Student: The target is UPF0235 protein UWK_01622 from Thermodesulfobacteriota: MPYLSNTGDGCLLLRVYVQPRASRNSFAGLHDNAMRLTITAPPVDGKANAAVIQFLASFLNVKKKDLEIKHGLQSRNKSVLIKGLSAEYIRSKVEAVSA

The starting design is a 94-residue minibinder: DRRFRFRQRVPLAPDEVVDVDVDARVRGNRERVTATAIRDGESRTFTFDFDLRKPEGMKERTFRLRGRRYRLEVLSLKDKGRNKVATFVDRLPN

Where do they meet?

Tutor: Binder strands 1, 5, 6 and 7 meet the target's strands and adjoining loops. The target offers a stretch from L4 to D9, hydrophobic L13 and L81, and polar or charged R15, K70 and H71. All structures and binding changes here are computed, not measured.

Student: If binder position 77 goes from L to F, is the result a stronger or weaker binder?

Tutor: Stronger, by prediction. On strand 6, leucine touches only target K70, while phenylalanine also reaches T7, L13 and L81, plausibly covering the hydrophobic patch better. This mutant becomes the template, the design that receives the next edit.

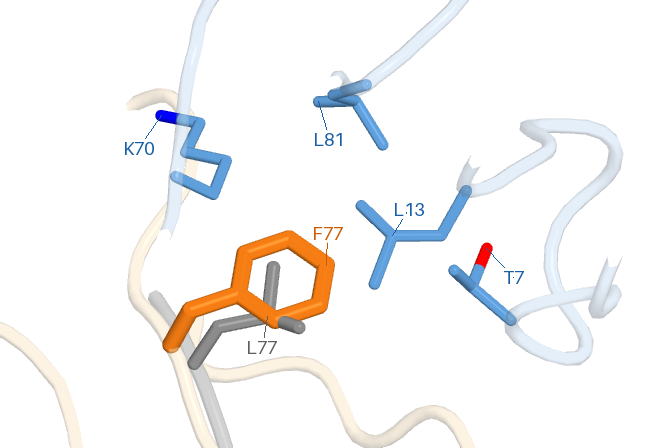
L to F at position 77, with the old side chain gray, the new one orange, and target T7, L13, K70 and L81 blue. Throughout, dashed lines are the polar contacts of just the one model drawn; the text counts only contacts that most of the models share.

Student: Imagine the template with V to Q at position 85. How does its affinity compare?

Tutor: Predicted affinity is much lower. Either residue on strand 7 only grazes target N6 and T7, but binder F6, R7 and Q8 lose contacts with target N6, suggesting an indirect effect on strand 1.

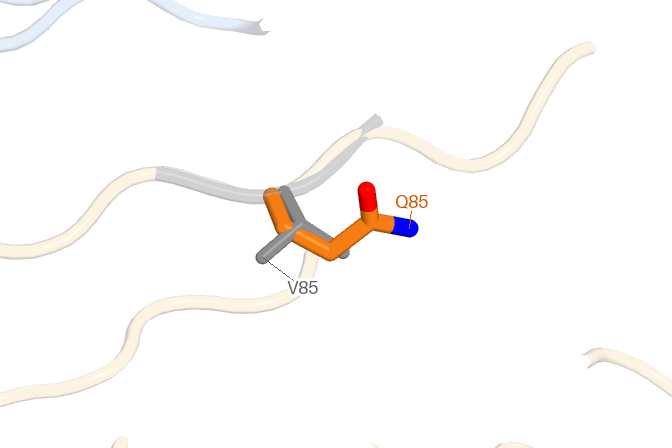
V to Q at position 85.

Student: What is the impact of K to D at position 84?

Tutor: Positive, the predictions say. Lysine on strand 7 forms a salt bridge with target D9. Aspartate instead hydrogen-bonds to target T7 and the backbone of G8 and D9, while binder R2 and R82 take over pairing with D9. That seems to outweigh having two like charges close together. The template takes this edit.

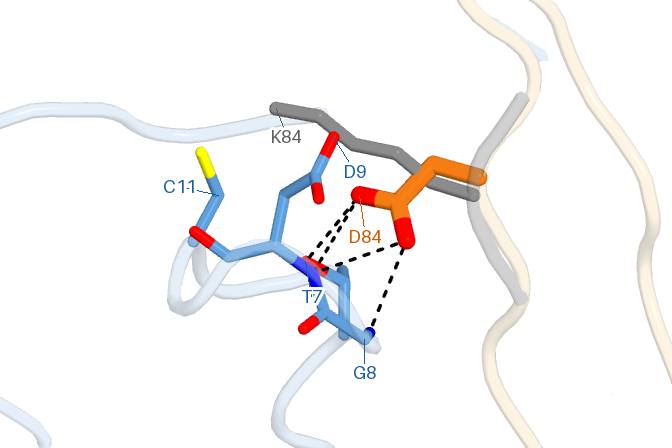
K to D at position 84, with target T7, G8, D9 and C11.

Student: Would K to Y at position 80 destabilise the complex?

Tutor: Yes, the modelled complex is less stable. The loop lysine sits near the like charge of target K83, which tyrosine hardly reaches. Removing a repulsion ought to help, so the contacts don't explain this.

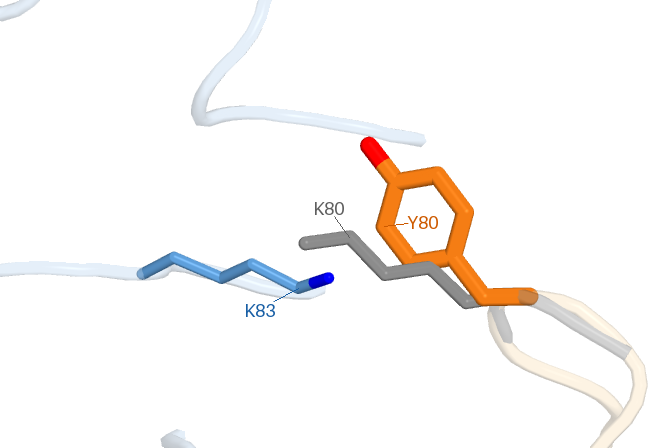
K to Y at position 80, with target K83.

Student: Could P to N at position 11 give a tighter hold?

Tutor: No, the predicted hold is far looser. Proline on strand 1 just brushes target M1, and asparagine gains a backbone hydrogen bond to it. That leaves the loss unexplained, though proline's rigidity may matter.

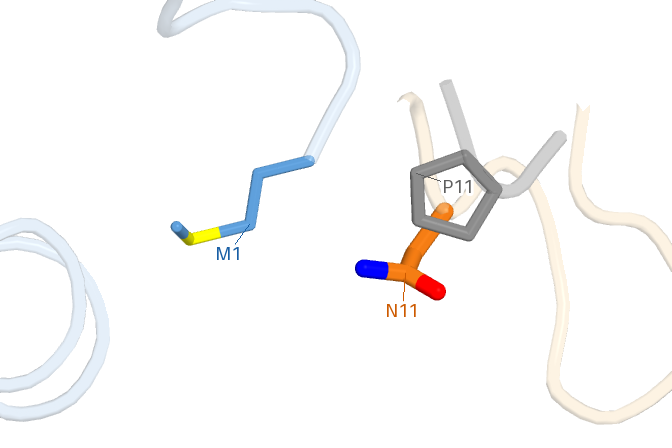
P to N at position 11, with target M1.

Student: Tell me whether D to L at position 90 gains or loses affinity.

Tutor: It loses a great deal of predicted affinity. Aspartate on strand 7 forms a salt bridge with target R15 and a hydrogen bond with N33. Leucine's side chain can make neither, perhaps why the mutant cannot be placed reliably on the target.

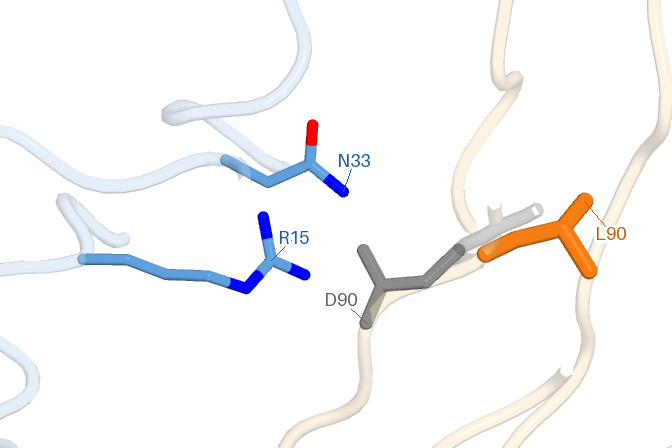
D to L at position 90, with target R15 and N33.

Student: Does T to D at position 87 make a stronger or weaker binder?

Tutor: A far weaker one, as modelled. Threonine on strand 7 has a backbone hydrogen bond with target S5, and with aspartate no trustworthy arrangement emerges. Aspartate suits strands poorly and may disturb that backbone.

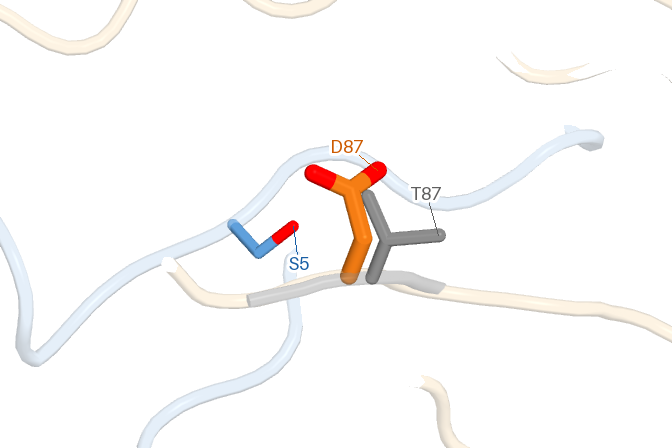
T to D at position 87, with target S5.

Student: Imagine the template differing only by F to L at position 77. How does affinity compare?

Tutor: Computed affinity is roughly unchanged. Leucine touches target L13 in place of T7, K70 and L81. The ring's earlier advantage may depend on its surroundings, which now include binder D84. The template keeps F77.

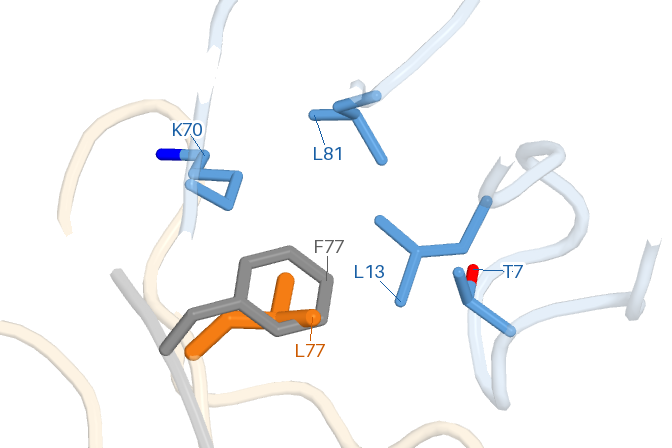
F to L at position 77, with target T7, L13, K70 and L81.

Student: How would you describe the impact of F to S at position 88?

Tutor: Strongly negative, in the prediction. From strand 7, the ring lies against target L4, S5, L13 and R15. With serine the binder sits differently, and this position meets target A22. The ring probably anchors the original arrangement.

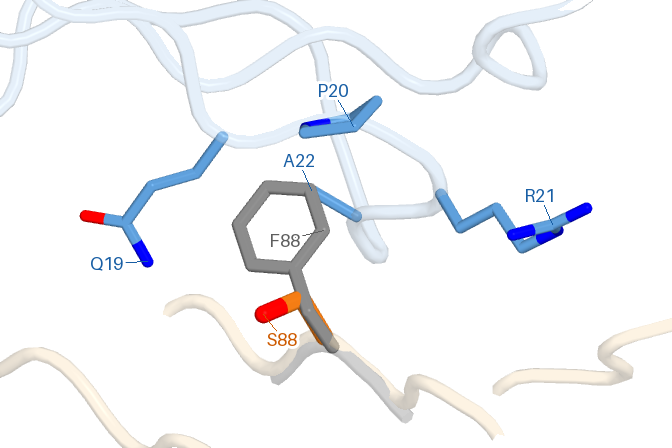
F to S at position 88, with the old binder laid onto the new pose beside target Q19, P20, R21 and A22.

Student: Would you expect F to Q at position 6 to destabilise the complex?

Tutor: Yes, a large destabilisation is predicted. Phenylalanine on strand 1 rests against target T7 and G8, whereas glutamine only skims them and N6. A flat ring apparently covers this surface better than a flexible polar chain.

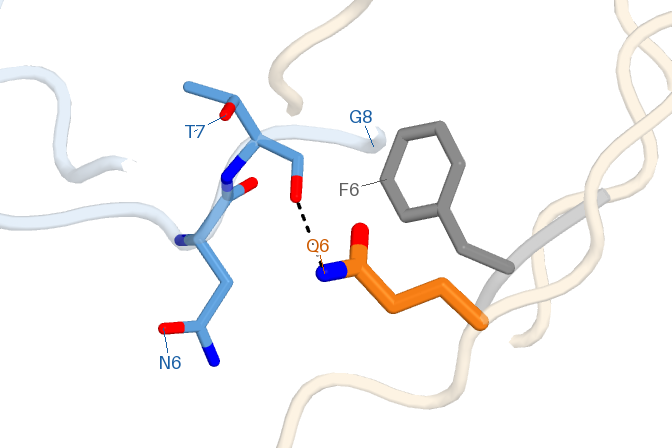
F to Q at position 6, with target N6, T7 and G8.

Student: Could Q to F at position 8 tighten the hold?

Tutor: No, the modelled hold is looser. Glutamine on strand 1 hydrogen-bonds to target S5 and N6, while phenylalanine merely leans on N6. Binder R2 also loses its salt bridge to target D9. The missing polar contacts are the likely cost.

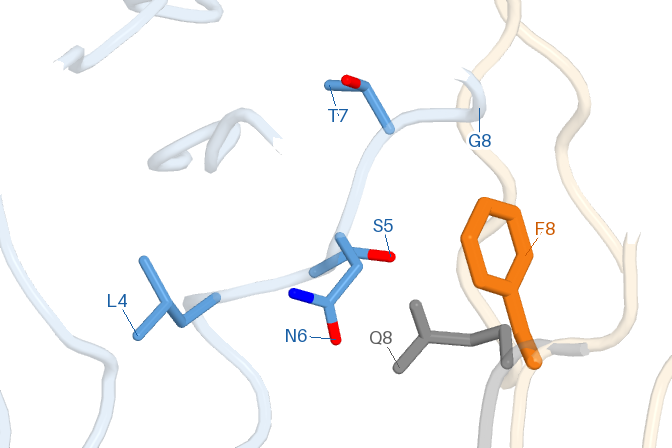
Q to F at position 8, with target L4 through G8.

Student: Does R to N at position 7 gain or lose affinity?

Tutor: Neither; predicted affinity is about the same. Arginine on strand 1 scarcely meets target N6, and asparagine adds a backbone hydrogen bond to it without evident benefit. The template keeps R7.

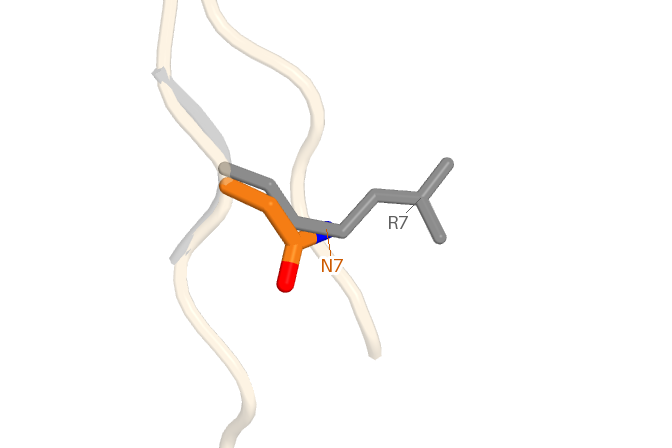
R to N at position 7.

Student: And with R to K at position 7, is binding stronger or weaker?

Tutor: Weaker, as computed. Lysine keeps both the charge and the faint contact with target N6, so the contacts offer no explanation.

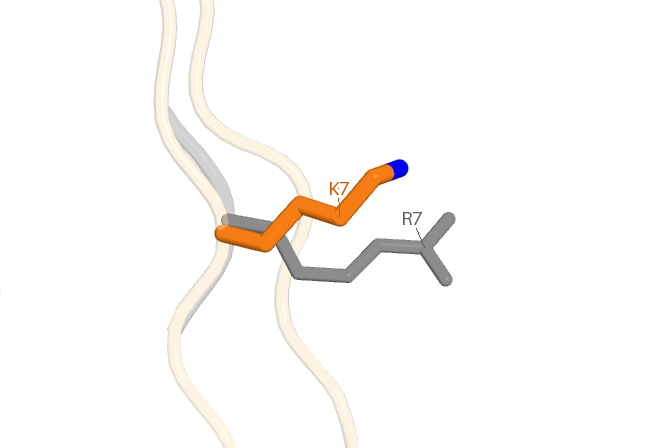
R to K at position 7.

Student: Picture the template with Q to R at position 8. How does affinity compare?

Tutor: It is predicted to be lower. Arginine keeps a hydrogen bond to target S5 and adds one to the L4 backbone, but loses those to N6. As with phenylalanine, failing to bond with both S5 and N6 may be the problem.

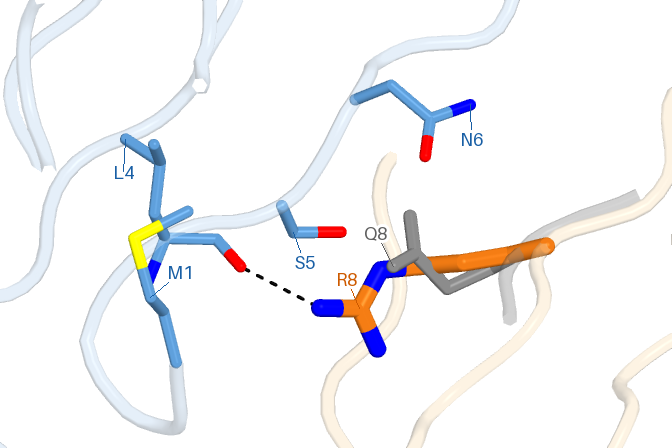
Q to R at position 8, with target M1, L4, S5 and N6.

Student: What impact does F to L at position 4 have?

Tutor: A negligible one is expected. Both residues lie against target G8 from strand 1, so the smaller hydrophobic group seems sufficient. The template keeps F4.

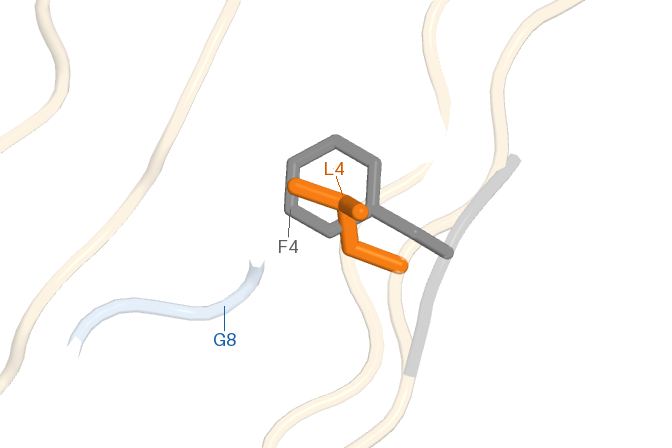
F to L at position 4, with target G8.

Student: Would L to Q at position 75 destabilise the complex?

Tutor: No, it is predicted to stabilise it. Glutamine on strand 6 retains leucine's packing against target L13 and H71 and adds a hydrogen bond to S79, which plausibly suits this partly polar spot. Binder F77 regains contact with target L13, and target H71 swaps a hydrogen bond with binder E56 for a backbone one with binder S76. This edit joins the template.

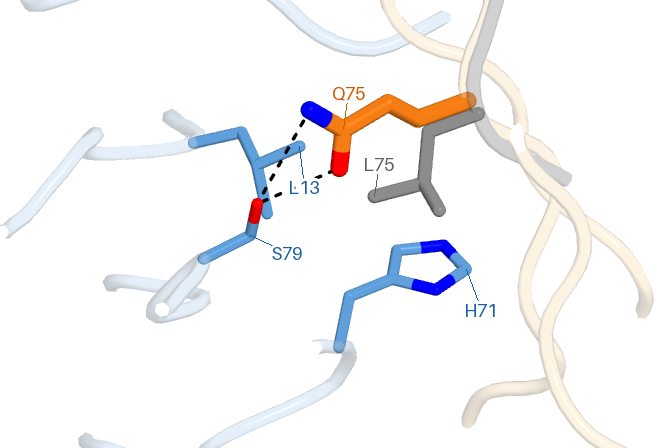
L to Q at position 75, with target L13, H71 and S79.

Student: Could Q to H at position 8 give a tighter hold?

Tutor: No, the predicted hold stays similar. Like glutamine, histidine hydrogen-bonds to both target S5 and N6, supporting the idea that this pairing matters. The template keeps Q8.

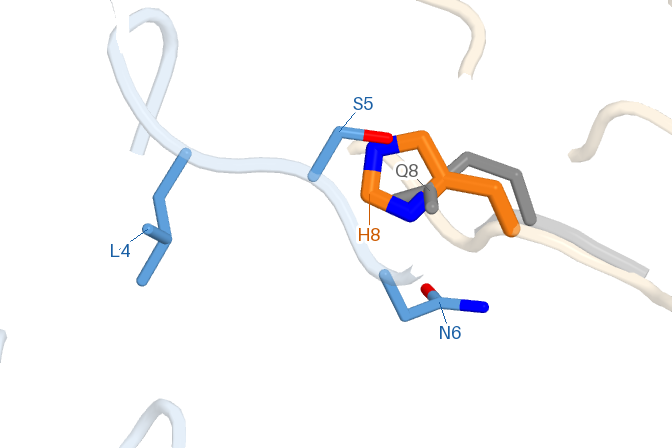
Q to H at position 8, with target L4, S5 and N6.

Student: Which design comes out best overall?

Tutor: The one carrying L to F at position 77, K to D at position 84 and L to Q at position 75. It is predicted to bind far better than the start, with a confidently modelled interface: DRRFRFRQRVPLAPDEVVDVDVDARVRGNRERVTATAIRDGESRTFTFDFDLRKPEGMKERTFRLRGRRYRLEVQSFKDKGRNDVATFVDRLPN

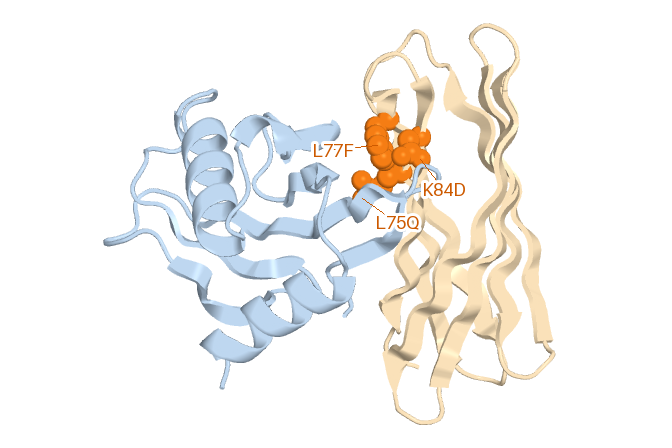
The final complex, with the target pale blue, the binder pale orange and side chains that differ from the start as orange spheres.

Student: So what does this target want from a binder?

Tutor: The predictions favor rings at binder positions 88 and 6, the first over target L4, S5, L13 and R15, the second over T7 and G8. Binder positions 77 and 4 suit hydrophobic residues, with phenylalanine's advantage at 77 apparently depending on context.

Around that packing, they favor specific polar partners: binder D90 for target R15 and N33, binder D84 for target T7 through D9, binder Q75 for target S79, and Q or H at binder position 8 for target S5 and N6.

They argue against making those two rings polar, removing the acid at 90, or placing F or R at 8. They also favor keeping binder P11, K80, V85 and T87, and avoiding lysine at 7, since even positions with little side-chain contact can cost predicted affinity.